Reshaping a minibinder for a high-potential iron-sulfur protein

A leucine in a surface loop, flanked by a glycine on one side and by a phenylalanine and a tyrosine on the other, marked the binding site on the high-potential iron-sulfur protein from Burkholderiales. Facing it was a helical minibinder of 74 residues. All structures and effects described here were predicted by computation and judged at the interface, not measured.

Target sequence: MPMPPITRRRIVQIMPLLGAGLAGAQTQSLLQESDDEAKAVAYHADAAKVDPKKHAQYAKGQTCANCGLYAPDGDKPSGGCGLFYGKDVLAKAWCNAWVKKTG

Starting binder sequence: SSEDEELWARAFREVKKLLPRFPPDVQERVLRKMEALPPEKAGRMERFRHSFAYVAEVGSPEAAEKAAAVYLPS

A model of the two together, with the target as the first chain:
């Protein structure tokens, strides 16, 4: 029995995804500077406040938004990070594990 | 528990498969920290495995040491 491309829609609708996923993203915890995980890598919620004398590896312009470990969440000001299971990070933040994107 | 031990061991093996992408000294330091994590904390080993997969794709030895600092004993 030929179905309309509902099957294709299901495959493509990994995407309905996004309606529900966006709602889900608002319930995820945001990493705090006071968290032990954050302290382990000197996470700063605002990269502009990083003291370059205390963090020699820091270069102006480095943020989670341009880090190789960052997973953006659409246009939101926060997203996932490969270092922090189960918590989001601010796109404008920085930590001492910052790595240049390849490619 | 035996479930914890199995999860710990599986996660440990998966990270060990990725370690050779890094310099030998980084491998040794990360491995030592992995061995120090008790099987009762298998969930932390699995979270480390998940994070380390991203780090291995990036290929930064410094990021590998930082991921270990987040999840594994000093």

The binder met the target with its third and fourth helices, which lay against the target loop running from Gly82 through Leu83 and Phe84 to Tyr85. Each mutant was made from the best design so far and compared with it, and its replacements were carried forward only if it did better.

The first mutant, Ala67Gln in helix 4, was predicted to bind far worse. The alanine had only grazed the target's Leu83, and with glutamine the binder could not be placed reliably. The longer, polar side chain may have had no room beside that leucine.

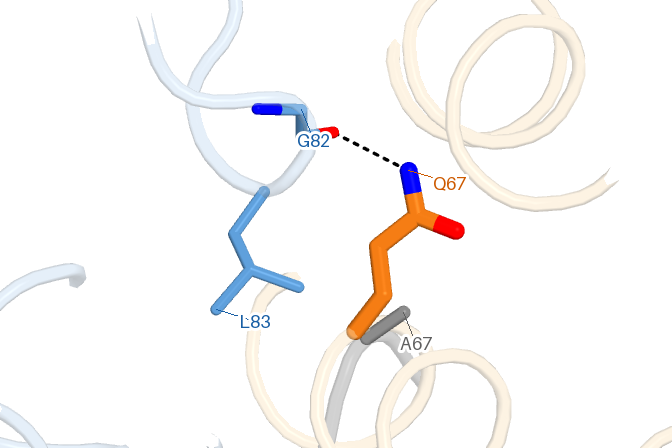
Ala67Gln is shown near target Gly82 and Leu83, with the old side chain gray, the new one orange and the target's residues blue. Dashes in these pictures mark polar contacts in a single prediction; only those that persist from model to model count as bonds in the text.

Ser51Thr, in helix 3, was predicted to destabilize the complex severely. The serine had hydrogen-bonded to the backbone of target Gly82 while resting against Leu83. Threonine kept the leucine contact but lost the bond, perhaps because its extra methyl group turned the hydroxyl away.

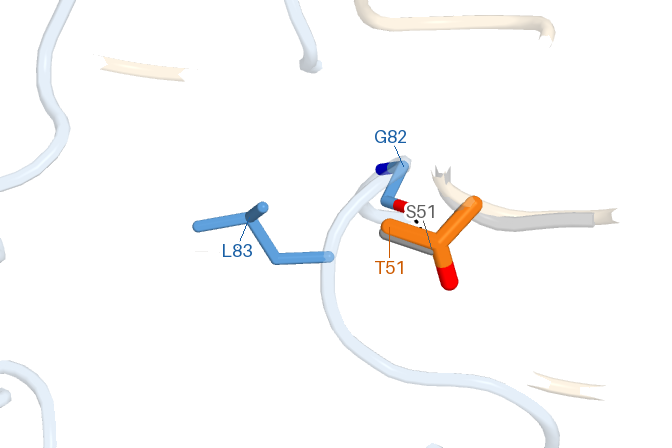
Ser51Thr is shown beside target Gly82 and Leu83.

Together, Arg47Gln and Ser51Asp were predicted to be very harmful. The binder's Arg47 had lain against target Tyr85, one helical turn from the serine, and the mutant had no trustworthy binding mode. Aspartate normally cannot donate a hydrogen bond as serine does, and glutamine offers less reach than arginine, but their effects could not be separated.

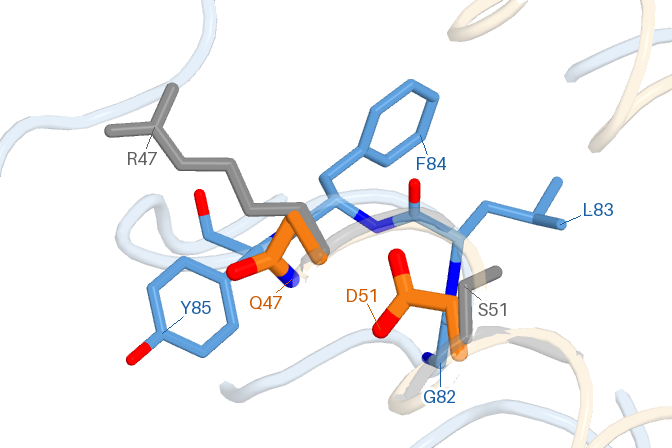
Arg47Gln and Ser51Asp are laid onto the earlier design's pose, with target Gly82, Leu83, Phe84 and Tyr85.

The mutant combining Ala69Pro and Tyr71Phe in helix 4 was predicted to bind much worse. The alanine had brushed target Ala40, while the tyrosine had hydrogen-bonded to the backbone of target Leu83 and Tyr85. No convincing complex emerged. Proline tends to break helices and phenylalanine lacks a hydroxyl, so either replacement could have been responsible.

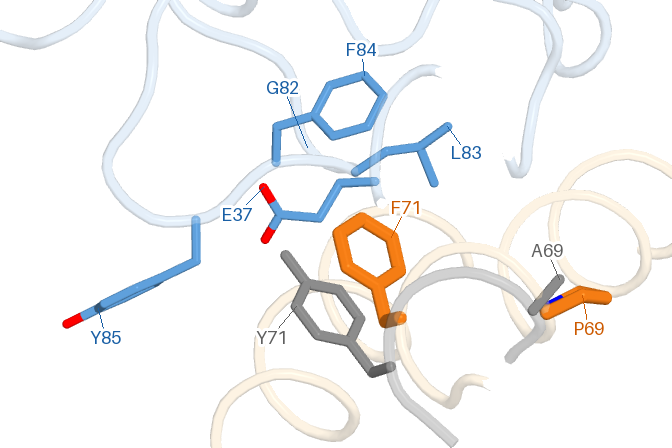
Ala69Pro and Tyr71Phe are overlaid on the earlier pose, near target Glu37 and the loop from Gly82 to Tyr85.

Lys66Gln, also in helix 4, was predicted to be strongly harmful. The lysine had stretched across the target's Val41, Asn96 and Ala97. Glutamine reached only Ala97 and the binder shifted, suggesting that lysine's long hydrocarbon stem had supplied useful packing.

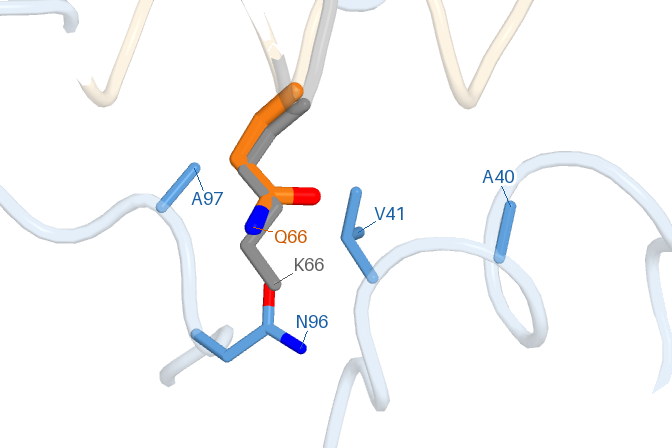
Lys66Gln is shown among target Ala40, Val41, Asn96 and Ala97.

At the same position, Lys66Asn was predicted to destabilize the complex greatly. The lysine's contacts gave way to an uncertain placement of the whole binder. Asparagine is shorter still than glutamine, which fitted a need for length, although both also removed a positive charge.

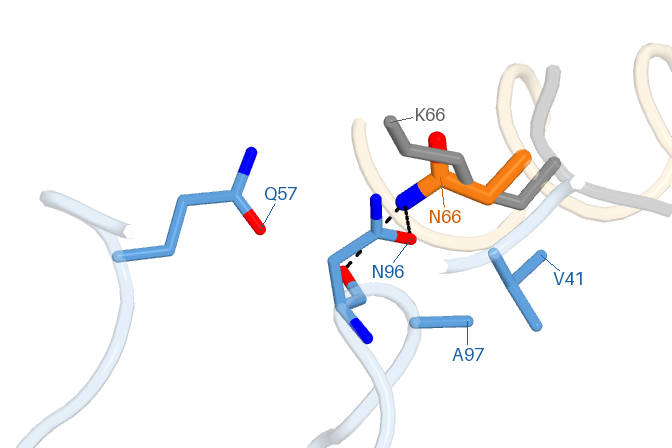
Lys66Asn is shown with target Val41, Gln57, Asn96 and Ala97.

With Ala63Phe, early in helix 4, the design was predicted to bind far worse. The alanine had made light contact with target Leu83 and Ala97, whereas the ring pressed against target Leu69 and Val99 and the binder moved. Binder Arg47 gained a salt bridge to target Glu37, and binder Lys66 and Val70 met target Leu83. However, binder Val58 left target Leu69, and Lys66 left target Asn96. The ring seemed to lever the binder into a poorer fit despite the new contacts.

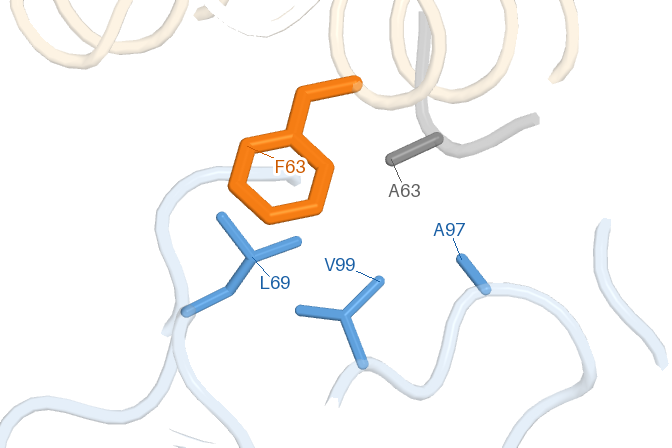
Ala63Phe is shown beside target Leu69, Ala97 and Val99.

Tyr71Trp was predicted to be harmful. Tryptophan kept the hydrogen bond to the backbone of target Leu83 and leaned on Phe84 and Tyr85, but lost the bond to the Tyr85 backbone. The binder shifted, bringing its Tyr54 against target Leu69. An indole NH can only donate, so it was probably a partial substitute for a hydroxyl that can also accept.

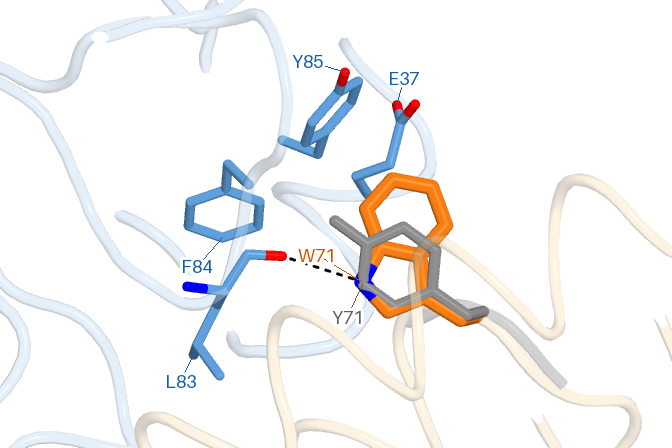
Tyr71Trp is shown with target Glu37, Leu83, Phe84 and Tyr85.

Next door, Val70Ile was predicted to stabilize the complex. Valine had touched the target's Glu37 and Phe84. Isoleucine kept those contacts and also reached Val41 and Leu83, its extra carbon apparently filling a hydrophobic gap between the target's helix and loop. This mutant became the best design so far, and Ile70 was carried forward.

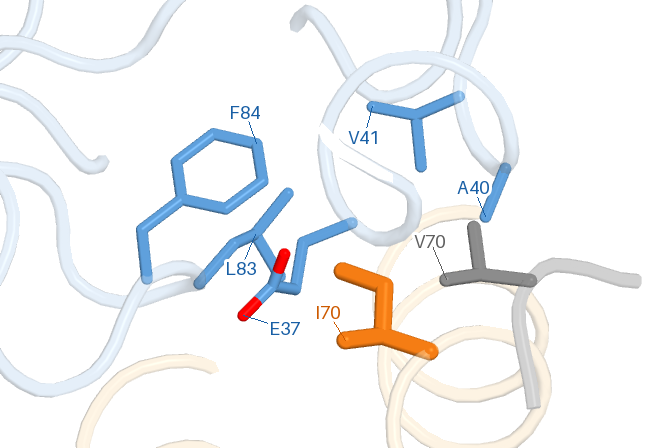
Val70Ile is shown among target Glu37, Ala40, Val41, Leu83 and Phe84.

On that background, Tyr71Phe alone was predicted to bind far worse. The hydrogen bonds to the backbone of target Leu83 and Tyr85 vanished, the ring only skimmed Leu83, and the binder moved. Because only the hydroxyl had been removed, the result pointed to that group as an anchor.

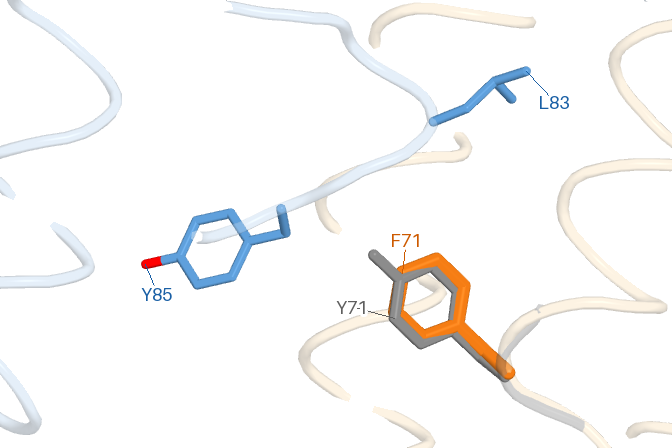
Tyr71Phe is shown near target Leu83 and Tyr85, with the old binder laid onto the new pose.

The pairing of Ser51Leu with Ala69Leu was predicted to be highly destabilizing to the complex, and left no dependable arrangement to inspect. Leucine could not have reproduced the serine's hydrogen bond to target Gly82 and may have crowded the loop, though the replacement at binder position 69 could have contributed too.

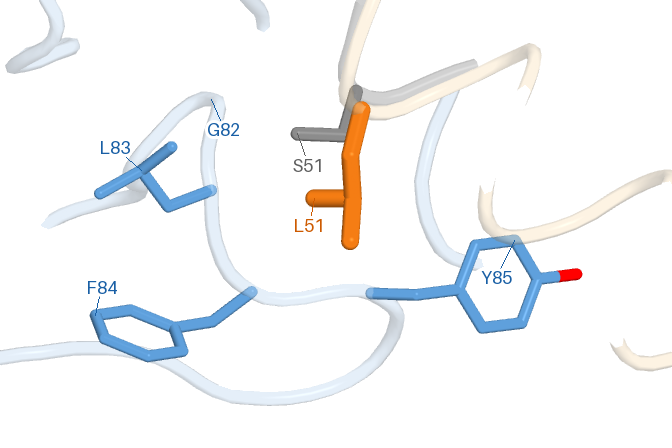
Ser51Leu is laid onto the earlier pose beside target Gly82, Leu83, Phe84 and Tyr85.

Glu57Tyr in helix 3, made along with Ala63Asp, was predicted to be very harmful. The glutamate had just reached target Met3, and the alanine had sat lightly against target Leu69, Leu83 and Ala97. The mutant's position on the target was unresolved. Burying a carboxylate among those nonpolar residues was a plausible cost, but neither replacement was tested alone.

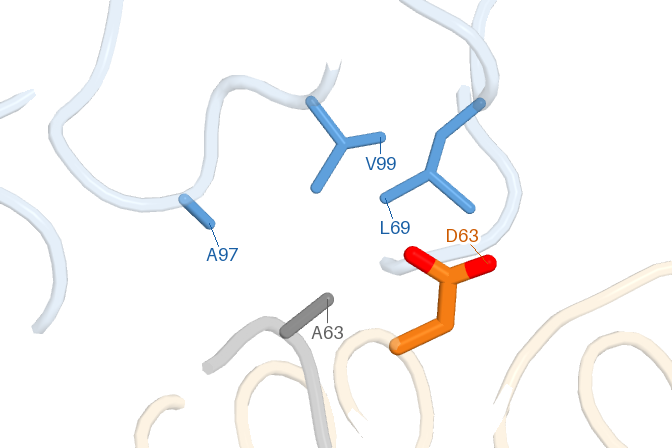
Ala63Asp is shown near target Leu69, Ala97 and Val99.

Tyr71Arg was predicted to destabilize the complex sharply. Where tyrosine had bonded to the backbone of the target loop, arginine gave no reliable binding geometry. It has hydrogen-bond donors, but its flexible, charged side chain presumably could not mimic a hydroxyl held on a rigid ring.

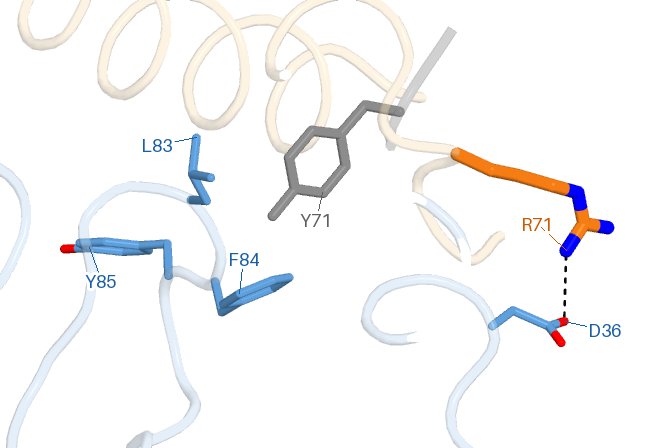
Tyr71Arg is shown with target Asp36, Leu83, Phe84 and Tyr85.

The Lys66Glu mutant was predicted to bind much worse. In the best design so far, the lysine lay along target Asn96 and Ala97, and with glutamate the binder found no clear seat. The side chain was both shortened and reversed in charge, so the roles of length and charge remained entangled.

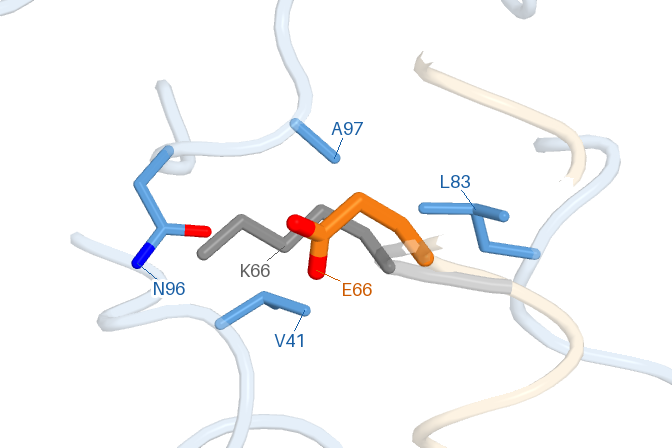
Lys66Glu is shown among target Val41, Leu83, Asn96 and Ala97.

Val58Asn, late in helix 3, was predicted to destabilize the complex. Valine had nestled against target Gly68, Leu69 and Val99, all of which asparagine scarcely reached. The binder shifted, and its Tyr54 picked up a contact with target Leu69. A polar amide appeared to suit this nonpolar patch poorly.

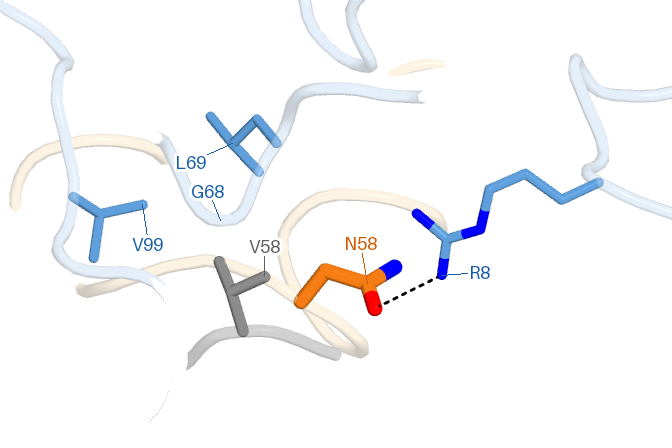
Val58Asn is shown with target Arg8, Gly68, Leu69 and Val99.

Tyr71Gln was predicted to be severely harmful. The tyrosine's bonds to target Leu83 and Tyr85 were replaced by no credible interface. Glutamine can both donate and accept hydrogen bonds, so tyrosine's reach and rigidity probably mattered as well as its polarity.

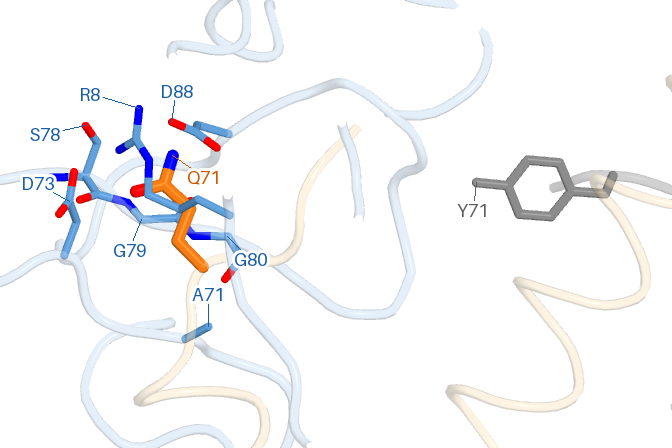
Tyr71Gln is overlaid on the earlier pose, with target residues including Arg8, Asp73, Ser78 and Asp88.

Ala53Arg and Tyr54Phe, neighbors in helix 3, were together predicted to be helpful. The alanine had rested on target Met3, whereas the arginine sat near target Arg10, a pairing of like charges that did not explain the gain. Phenylalanine kept the tyrosine's contacts with target Ile6 and Gly82 and added Arg10 and Ile11. Nearby, binder His50 gained a hydrogen bond to the backbone of target Ile11, and binder Glu57 formed a salt bridge with target Arg10. The less polar ring may have let the target's N-terminal segment settle closer, but neither replacement was isolated. Both were carried forward.

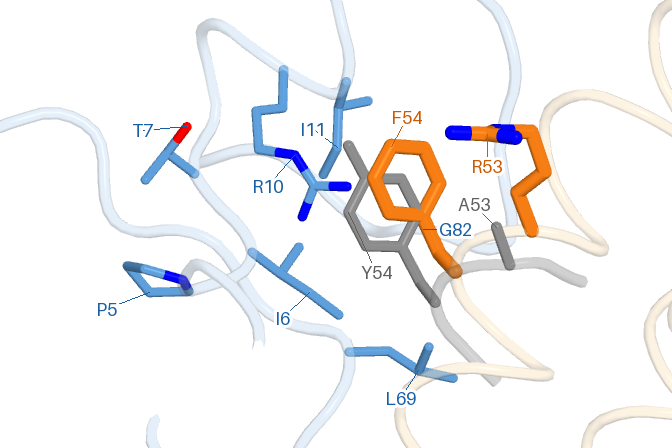
Ala53Arg and Tyr54Phe are shown with target residues including Ile6, Arg10, Ile11 and Gly82.

With Glu62Asn, near the start of helix 4, the design was predicted to bind better. Glutamate had made only glancing contact with target Gln57 and Asn96. Asparagine hydrogen-bonded to Gln57 and to the backbone of Asn96, probably helped by an amide donor that the carboxylate lacked. This mutant became the best design so far.

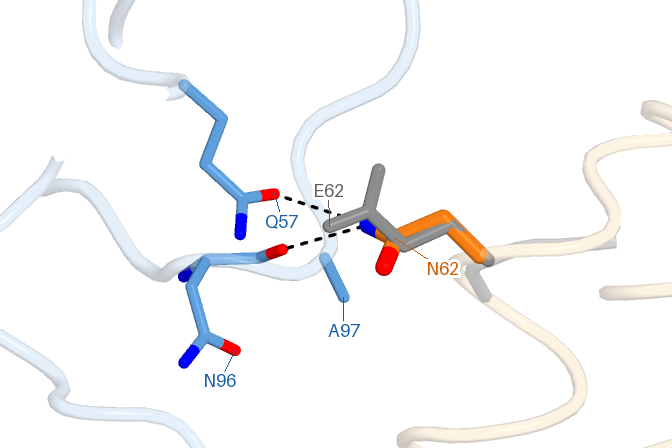
Glu62Asn is shown beside target Gln57, Asn96 and Ala97.

Ala63Ile was predicted to bind far worse. Isoleucine turned the alanine's light touches into firm contact with target Leu69, Ala97 and Val99, but binder Val58 lost target Gly68 and binder Ser60 lost target Val99. As with phenylalanine, bulk here seemed to win contacts at the expense of its neighbors.

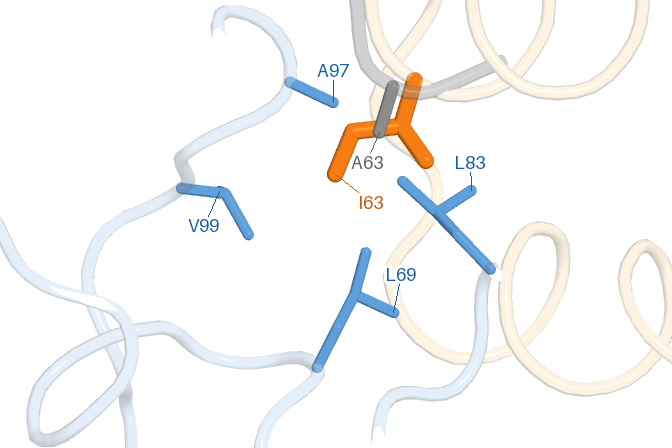
Ala63Ile is shown among target Leu69, Leu83, Ala97 and Val99.

The best design overall carried Ala53Arg, Tyr54Phe, Glu62Asn and Val70Ile. It was predicted to bind far better than the starting design, and its interface was modelled with confidence.

Final binder sequence: SSEDEELWARAFREVKKLLPRFPPDVQERVLRKMEALPPEKAGRMERFRHSFRFVAEVGSPNAAEKAAAIYLPS

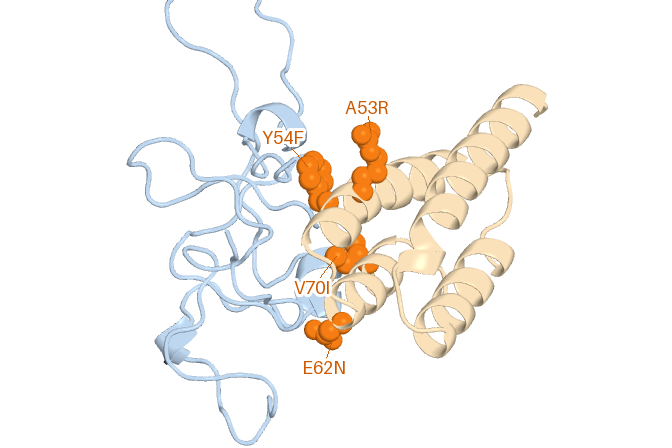
The whole final complex is shown with the target pale blue, the binder pale orange and the side chains that differ from the start as orange spheres.

The predictions favored a binder that made precise hydrogen bonds to the backbone of the target's Gly82 to Tyr85 loop, using a small serine at position 51 and a tyrosine at 71. Around these they favored fitted hydrophobic side chains: isoleucine at 70 against target Val41, Leu83 and Phe84, and valine at 58 against target Gly68, Leu69 and Val99. Near target Asn96, they preferred a long lysine at binder position 66 and a hydrogen-bonding asparagine at 62. Binder Phe54, favored in combination with Arg53, joined His50 and Glu57 in engaging the target's N-terminal segment around Arg10.

The predictions weighed against enlarging the binder's alanines at 63 and 67, placing a polar side chain at 58, or trading Lys66 for a shorter neutral or acidic residue. They also disfavored every replacement tried at binder Ser51 and Tyr71, even ones as conservative as threonine and phenylalanine.